# Side-chain chemistry at a minibinder interface with TsaE

A surface built largely from loops, with acidic side chains scattered among aromatic rings and leucines, poses a mixed chemical problem. A binder must cover the nonpolar groups while replacing the hydrogen bonds that nearby polar groups make with water. Such a site is considered here on the tRNA threonylcarbamoyladenosine biosynthesis protein TsaE from a Saprospirales bacterium. All structures and outcomes are computed rather than measured, so every effect on binding is a prediction.

Target sequence: MNESKSHTIYISKLEDITSAAKQLLGIIGSCRIVLLKGDLGAGKTTLTQQIVTVLGHTGSTSSPTYSLVNEYESKNGPIYHMDLYRLNDLDEAYDIGIEDYLYSGNYCFIEWPELIMDLIKGETFVQMNIEQMHDGVRKVEIQIF

Starting minibinder, 63 residues: MSPELRATQELLAEFKAMTEEEKHKNREADYAKFIALQLELYKTATKEQKKEYKSRMKEFKAA

A model of the two together, with the target as the first chain:
Amino acid sequence: MNESKSHTIYISKLEDITSAAKQLLGIIGSCRIVLLKGDLGAGKTTLTQQIVTVLGHTGSTSSPTYSLVNEYESKNGPIYHMDLYRLNDLDEAYDIGIEDYLYSGNYCFIEWPELIMDLIKGETFVQMNIEQMHDGVRKVEIQIF
Amino acid sequence: MSPELRATQELLAEFKAMTEEEKHKNREADYAKFIALQLELYKTATKEQKKEYKSRMKEFKAA
């Protein structure tokens, strides 16, 4: 049964994305595992990169589609941004050390998380569903588990 | 053939028949469905069967 908090925000313009990232971080609170769901082109990677910047990373950011895991430095420790789409099975996830990231206590922003859902059943996590609406507005639905 | 393997083969056939627009529109839902089937099959898979399922994952992504 649904007992987790649910939040919705709308991002109307590119200039609103920093404010949205700050708002999302407030909603995420003490959770560190953040699942990013949404169709291709919905803006998952762009939104995550902005959140990483608000968390204090000052360098460049890139898409983790090919590298699988990007590690970003911040004064509060590393921030992990990962895209699991290219993994073919759980054995490959273990081979890249997925458990070390998931259980580190550091931020993990995870695109295409379905392969590892059983690994986080015992953890608190946030799920963000990003949908592109009419006129380019992004709807972000946030649910804490 | 198991229900999960049959469903896997049917999903792969459906995906190959889709236009690029249809694939793009439904990609996350189809991925989620496909992964759930593979994870179920992996619970009892032999080493040989894991190779077959890995090949099907690559086929899904290539389609």

The binder meets the target through its second and third helices. Each design makes two swaps in the parent sequence, meaning the best binder so far, and is compared with it. Target residues are labelled as such; all others belong to the binder.

## 1. Leu39→Val/Tyr53→Thr

Leu39, in helix 2, rests against target Leu90 and Leu115, while Tyr53, in helix 3, has no lasting target contact. The pair of swaps is predicted to be favorable for binding, and this design becomes the parent sequence.

The shorter Val39 reaches only target Leu115. Elsewhere, Lys43 and Lys54 gain salt bridges to target Asp118 and Asp89, respectively, although Lys54 stops packing against target Glu92. The new charge pairs may outweigh the lost packing.

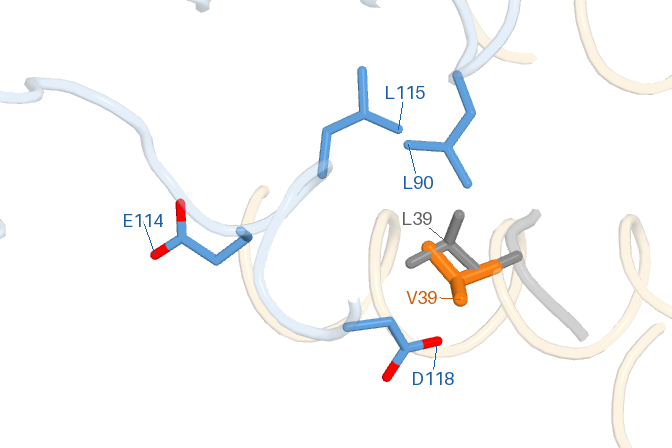
Leu39→Val beside target Leu90 and Leu115, with the old side chain gray, the new one orange and target residues blue. In every panel, a dashed line is a polar contact in that particular model; only those that persist from model to model count as bonds in the text.

## 2. Gln9→Glu/Val39→Leu

Gln9 lies in helix 1, outside the interface, and Val39 touches target Leu115. This combination merits attention because it improves modelled binding, and it is carried forward.

The restored Leu39 meets target Leu90. Arg27 gains packing against target Trp112, and Gln38 engages target Asp89 and the backbone of target Asn88, while Lys43 loses its salt bridge. Since opposite swaps at position 39 both accompany gains, neither leucine nor valine is clearly preferred.

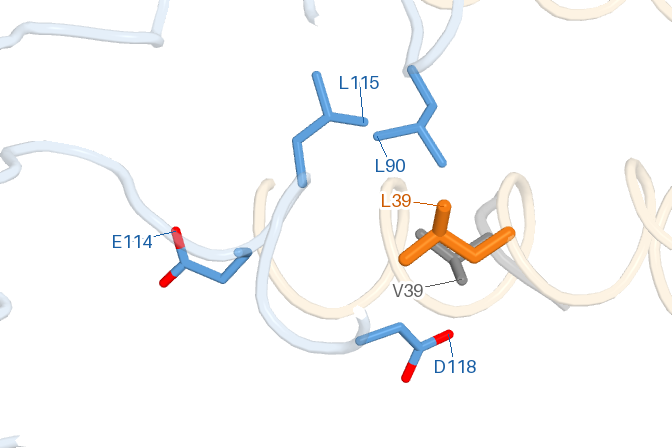
Val39→Leu with target Leu90, Glu114, Leu115 and Asp118.

## 3. Ala32→Arg/Gln38→His

In helix 2, Ala32 sits against target Glu114, while Gln38 hydrogen-bonds to the backbone of target Asn88 and touches target Asp89. What these swaps do to the binder is lower its predicted affinity sharply, so the parent sequence stands.

His38 retains both glutamine contacts. Arg32 forms a salt bridge with target Glu114 but also approaches target Lys37. Repulsion or added bulk may cost more than the bridge returns, though histidine could also contribute.

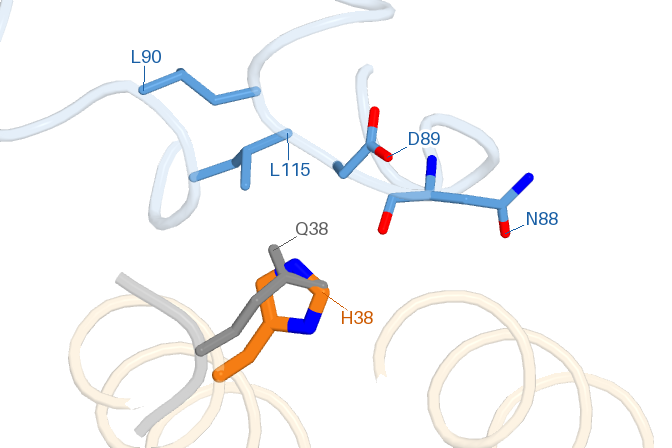
Gln38→His near target Asn88 and Asp89.

## 4. Glu28→Tyr/Tyr42→Gln

Glu28, in helix 2, lies against target Lys37, Gly38 and Trp112 and bonds to that glycine's backbone, despite the nearby negative charges of target Asp39 and Glu114. Further along the helix, Tyr42 touches and hydrogen-bonds to target Asp89. The computed effect on binding is strongly unfavorable, and neither swap is kept.

No reliable bound arrangement emerges, so new contacts cannot be assigned. Disruption of two hydrogen-bonding sites is a plausible cause.

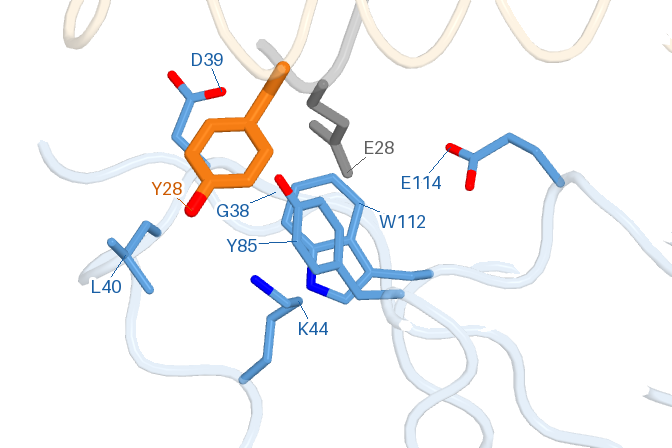
Glu28→Tyr among target Gly38, Asp39, Trp112 and Glu114.

## 5. Tyr42→Thr/Phe60→Leu

Tyr42 engages target Asp89, whereas Phe60, in helix 3, only grazes target Tyr85. In predicted binding, this variant is severely impaired, and it is set aside.

Its placement on the target is uncertain. Threonine keeps a hydroxyl but probably lacks tyrosine's reach, and removing two aromatic rings might also loosen the binder's fold.

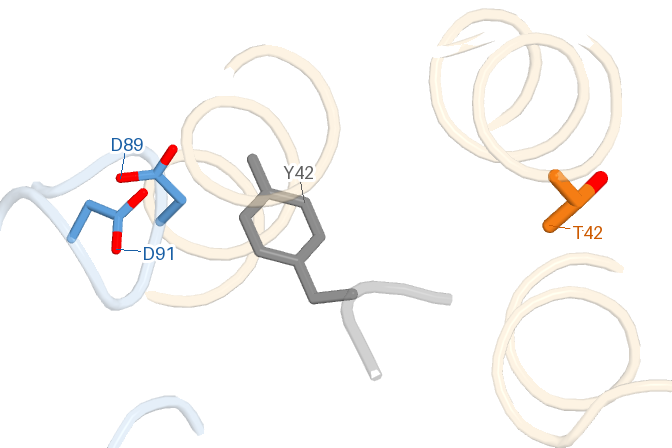
Tyr42→Thr, overlaid on the parent's pose, near target Asp89 and Asp91.

## 6. Glu9→Ala/Lys54→Glu

Glu9 has no regular partner on the target, while Lys54, in helix 3, touches target Asn88 and forms a salt bridge with target Glu92. Taken together, the swaps appear to disfavor modelled binding strongly and are discarded.

Glu54 still meets target Asn88 but now places a negative charge near target Asp89 and Glu92. Gln38 loses its contacts, and the Tyr42 hydrogen bond moves from target Asp89 to target Asp91. Charge reversal beside an acidic patch is the likeliest explanation.

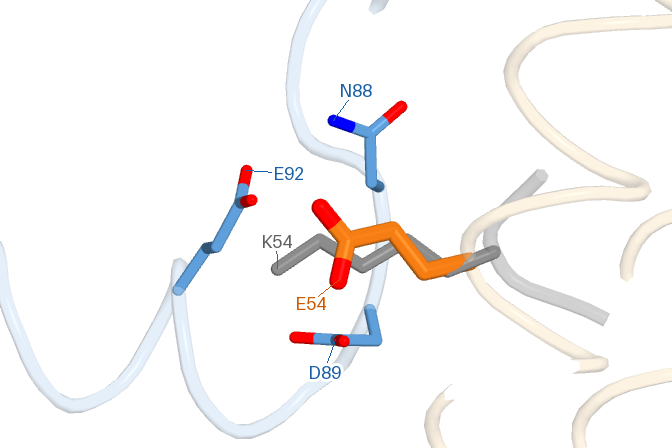
Lys54→Glu with target Asn88, Asp89 and Glu92.

## 7. Tyr31→Phe/Lys58→Met

Tyr31, in helix 2, nestles among target Tyr85, Trp112 and Glu114, and Lys58, in helix 3, leans on target Asn88. The change is predicted to be unfavorable for binding, leaving the parent sequence in place.

Phe31 keeps both aromatic neighbors but loses target Glu114, while Met58 preserves the lysine's contact. Each swap removes a polar group, and either the hydroxyl or the positive charge may be useful on this acidic surface.

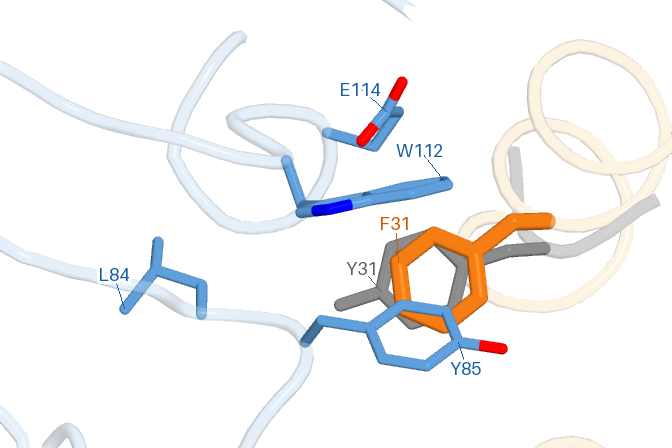
Tyr31→Phe beside target Tyr85, Trp112 and Glu114.

## 8. Ala32→Val/Ile35→Leu

Both helix 2 residues contact target Glu114, and Ile35 also reaches target Leu115. The pair is instructive because, although conservative, it impairs predicted binding. It is not retained.

The new side chains keep the same partners, but Arg27, Glu28 and Gln38 each lose an interaction. Altered branching may shift how the helix sits on the target.

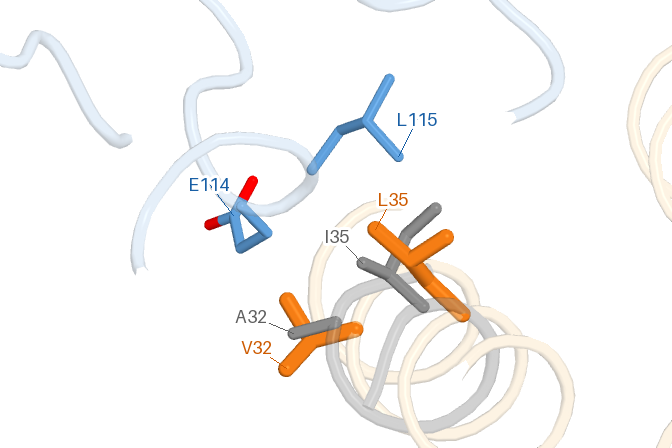
Ala32→Val/Ile35→Leu with target Glu114 and Leu115.

## 9. Tyr42→Asn/Lys54→Asn

Tyr42 bonds to target Asp89, and Lys54 pairs with target Glu92. Here the effect is to lower computed affinity, and the parent sequence remains.

Asn42 scarcely reaches target Asp89. Asn54 hydrogen-bonds to that aspartate but cannot preserve the salt bridge. Lys50 gains a bridge to target Asp91, apparently too little compensation for the lost ring and charge.

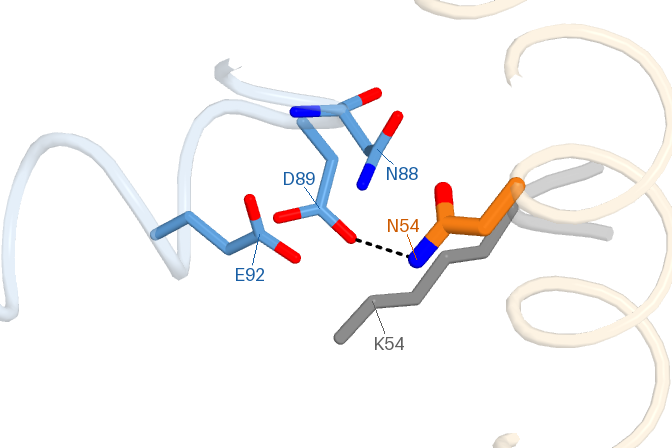
Lys54→Asn near target Asn88, Asp89 and Glu92.

## 10. Ala32→Tyr/Lys54→Tyr

Ala32 adjoins target Glu114, while Lys54 lies along target Asn88 and Glu92. The predicted effect on binding is highly unfavorable, and the design is dropped.

The complex is too uncertain for its contacts to be read. Crowding at position 32 and loss of charge at position 54 are both reasonable suspects.

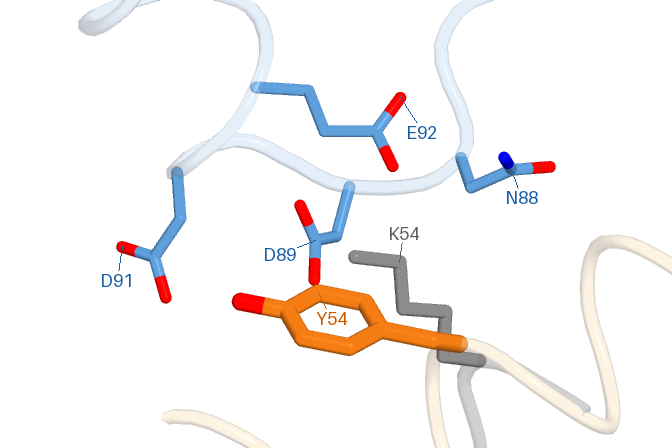
Lys54→Tyr, superimposed on the parent's pose, with target Asn88, Asp89, Asp91 and Glu92.

## 11. Ala32→Asn/Leu39→Met

Ala32 touches target Glu114, and Leu39 touches target Leu90. In terms of modelled binding, the variant is essentially unchanged, so the parent sequence is kept.

Asn32 maintains the alanine's contact, whereas Met39 leaves target Leu90 and only brushes target Leu115 and Asp118. Both positions seem to tolerate some variation, unless opposing effects cancel.

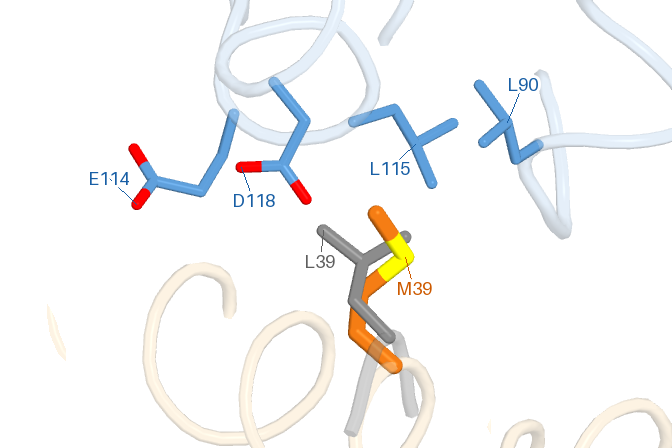
Leu39→Met beside target Leu90, Leu115 and Asp118.

## 12. Arg27→Leu/Glu28→Lys

Arg27, in helix 2, hydrogen-bonds to target Tyr85 and lies against it and target Trp112. Glu28 bonds to the backbone of target Gly38. Considered as a pair, the swaps appear to disfavor predicted binding heavily and are rejected.

Leu27 contacts target Leu40 and Trp112, and Lys28 finds hydrogen bonds with target Asp39 and Asn129, but both original hydrogen bonds disappear. These may matter more than relieving the repulsion around Glu28.

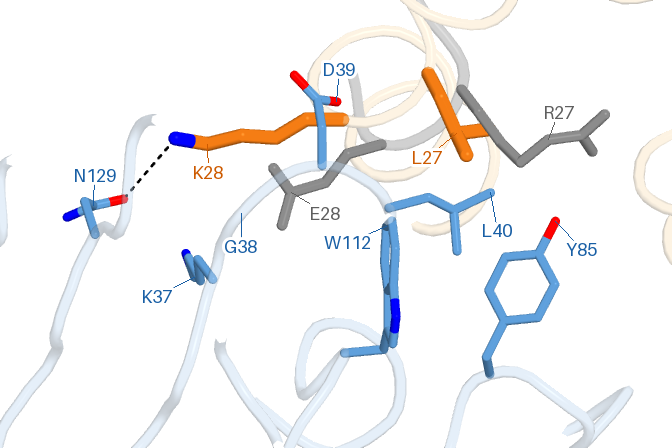
Arg27→Leu/Glu28→Lys among target Gly38, Asp39, Leu40, Tyr85, Trp112 and Asn129.

## 13. Arg27→Asp/Ala32→Asn

Arg27 spans target Tyr85 and Trp112, and Ala32 meets target Glu114. This pairing is expected to be very unfavorable for binding and goes no further.

The binder has no well-defined position on the target. Because Asn32 is tolerated in design 11, suspicion falls on Asp27, whose short, negative side chain is a poor substitute for arginine beside aromatic rings.

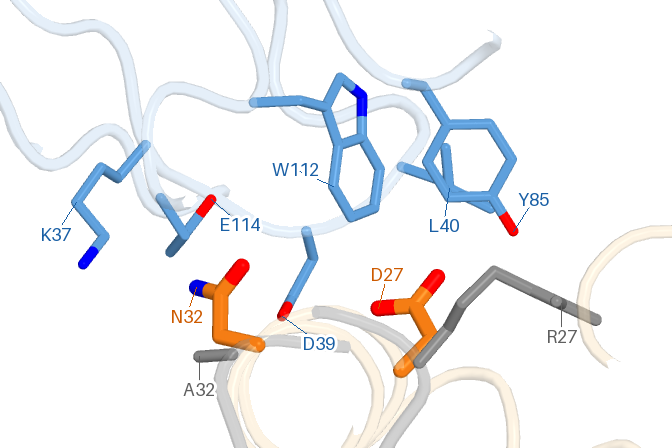
Arg27→Asp/Ala32→Asn, placed on the parent's pose, near target Tyr85, Trp112 and Glu114.

## 14. Phe34→Met/Thr53→Tyr

Neither Phe34, in helix 2, nor Thr53, in helix 3, contacts the target consistently. The swaps deserve notice because they improve predicted binding, and this design becomes the parent sequence.

Met34 and the restored Tyr53 also lack steady target partners, although Lys50 gains a salt bridge to target Asp91. Adjusted packing within the binder might be responsible, but direct contacts do not explain the gain.

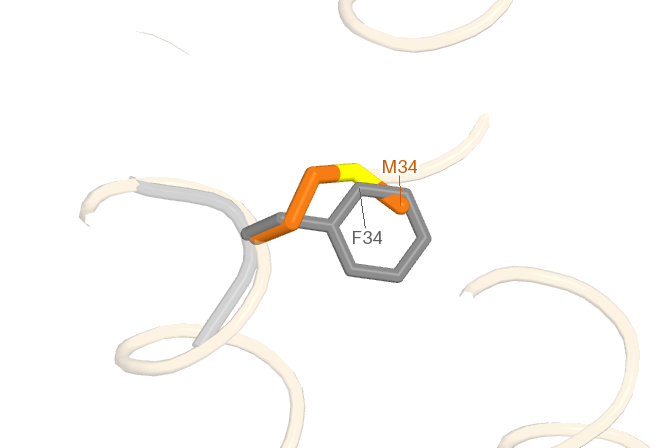
Phe34→Met, with no target residue near enough to be drawn.

## 15. Met57→Leu/Lys61→Val

In helix 3, Met57 touches target Asn88, while Lys61 hydrogen-bonds to that residue and to the backbones of target Tyr85 and Leu87. What follows is a steep fall in computed affinity, so neither swap is adopted.

No dependable complex is obtained. Valine's side chain cannot donate hydrogen bonds, so the binder probably loses an anchor on this loop, though Leu57 may share responsibility.

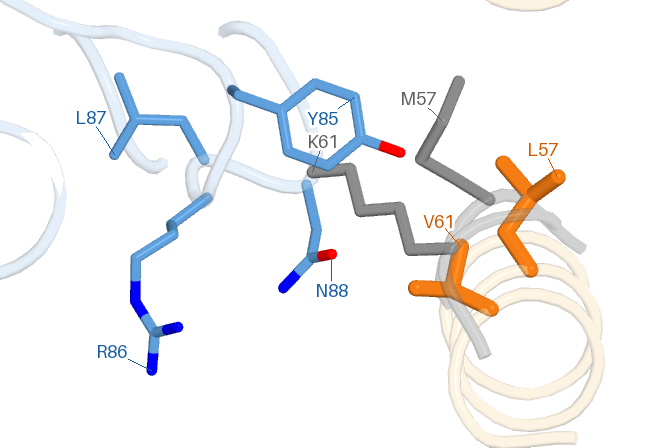
Met57→Leu/Lys61→Val, overlaid on the parent's pose, beside target Tyr85, Arg86, Leu87 and Asn88.

## 16. Gln38→Met/Leu39→Tyr

Gln38 bonds to the backbone of target Asn88, and Leu39 rests on target Leu90. The modelled effect on binding is unfavorable, and the parent sequence holds.

Met38 loses the hydrogen bond. Tyr39 lies against target Leu115 and Asp118 and bonds to that leucine's backbone, while Lys50 loses its salt bridge. The new interactions apparently fail to repay those surrendered.

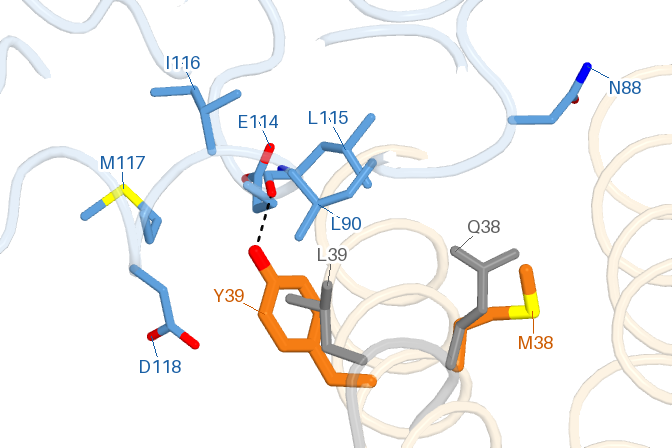
Gln38→Met/Leu39→Tyr with target Asn88, Leu90, Leu115 and Asp118.

## 17. Lys33→Leu/Tyr42→Leu

Lys33, in helix 2, makes no persistent target contact, whereas Tyr42 packs and hydrogen-bonds with target Asp89. As to predicted binding, the variant is greatly impaired and is not carried forward.

Its binding geometry is unresolved. Leucine lacks both the ring and the hydroxyl, and their loss would fit the other replacements of Tyr42, although none is tested alone.

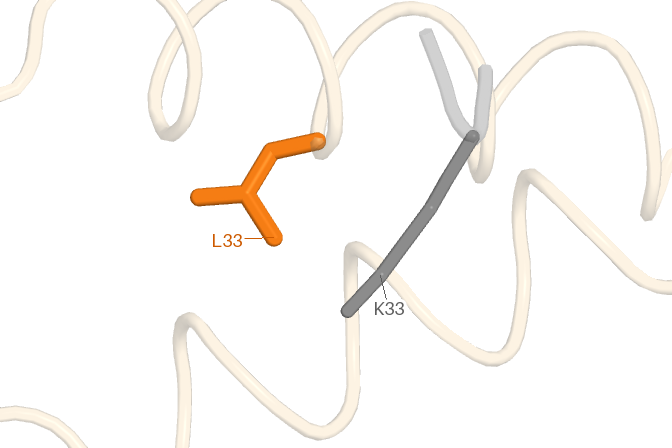
Lys33→Leu, laid onto the parent's pose, with no target residue close enough to show.

## What the target asks of a binder

The best sequence overall is that of design 14: MSPELRATEELLAEFKAMTEEEKHKNREADYAKMIALQLELYKTATKEQKKEYKSRMKEFKAA

Its interface is modelled with confidence, and its predicted binding is far better than that of the starting binder. Because positions 39 and 53 revert, the net change is only Gln9→Glu/Phe34→Met. Neither residue steadily touches the target, so the benefit is presumably indirect.

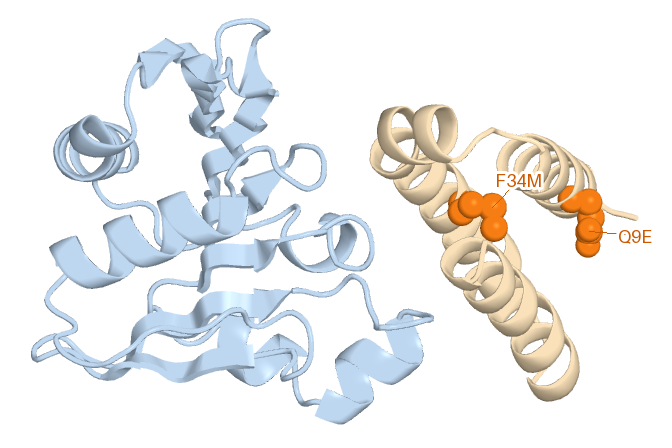
The final complex, with the target pale blue, the binder pale orange and the Gln9→Glu/Phe34→Met side chains as orange spheres.

Since every swap has a companion, preferences at single positions remain inferences. On helix 2, the predictions favor Arg27 and Tyr31 against target Tyr85 and Trp112, with Glu28 and Gln38 hydrogen-bonding to the target backbone. They also favor aliphatic side chains, here Ile35 and Leu39, against target Leu115 and Leu90, and Tyr42 reaching target Asp89. On helix 3, they favor lysines: Lys50 and Lys54 opposite target Asp91 and Glu92, and Lys61 donating hydrogen bonds to the target loop from Tyr85 to Asn88.

The predictions argue against bulky residues at position 32, negative charge at 27 or 54, and shorter side chains at 42 or 61. Above all, they favor preserving the existing polar contacts, whose exchange for nonpolar surface repeatedly accompanies weaker modelled binding.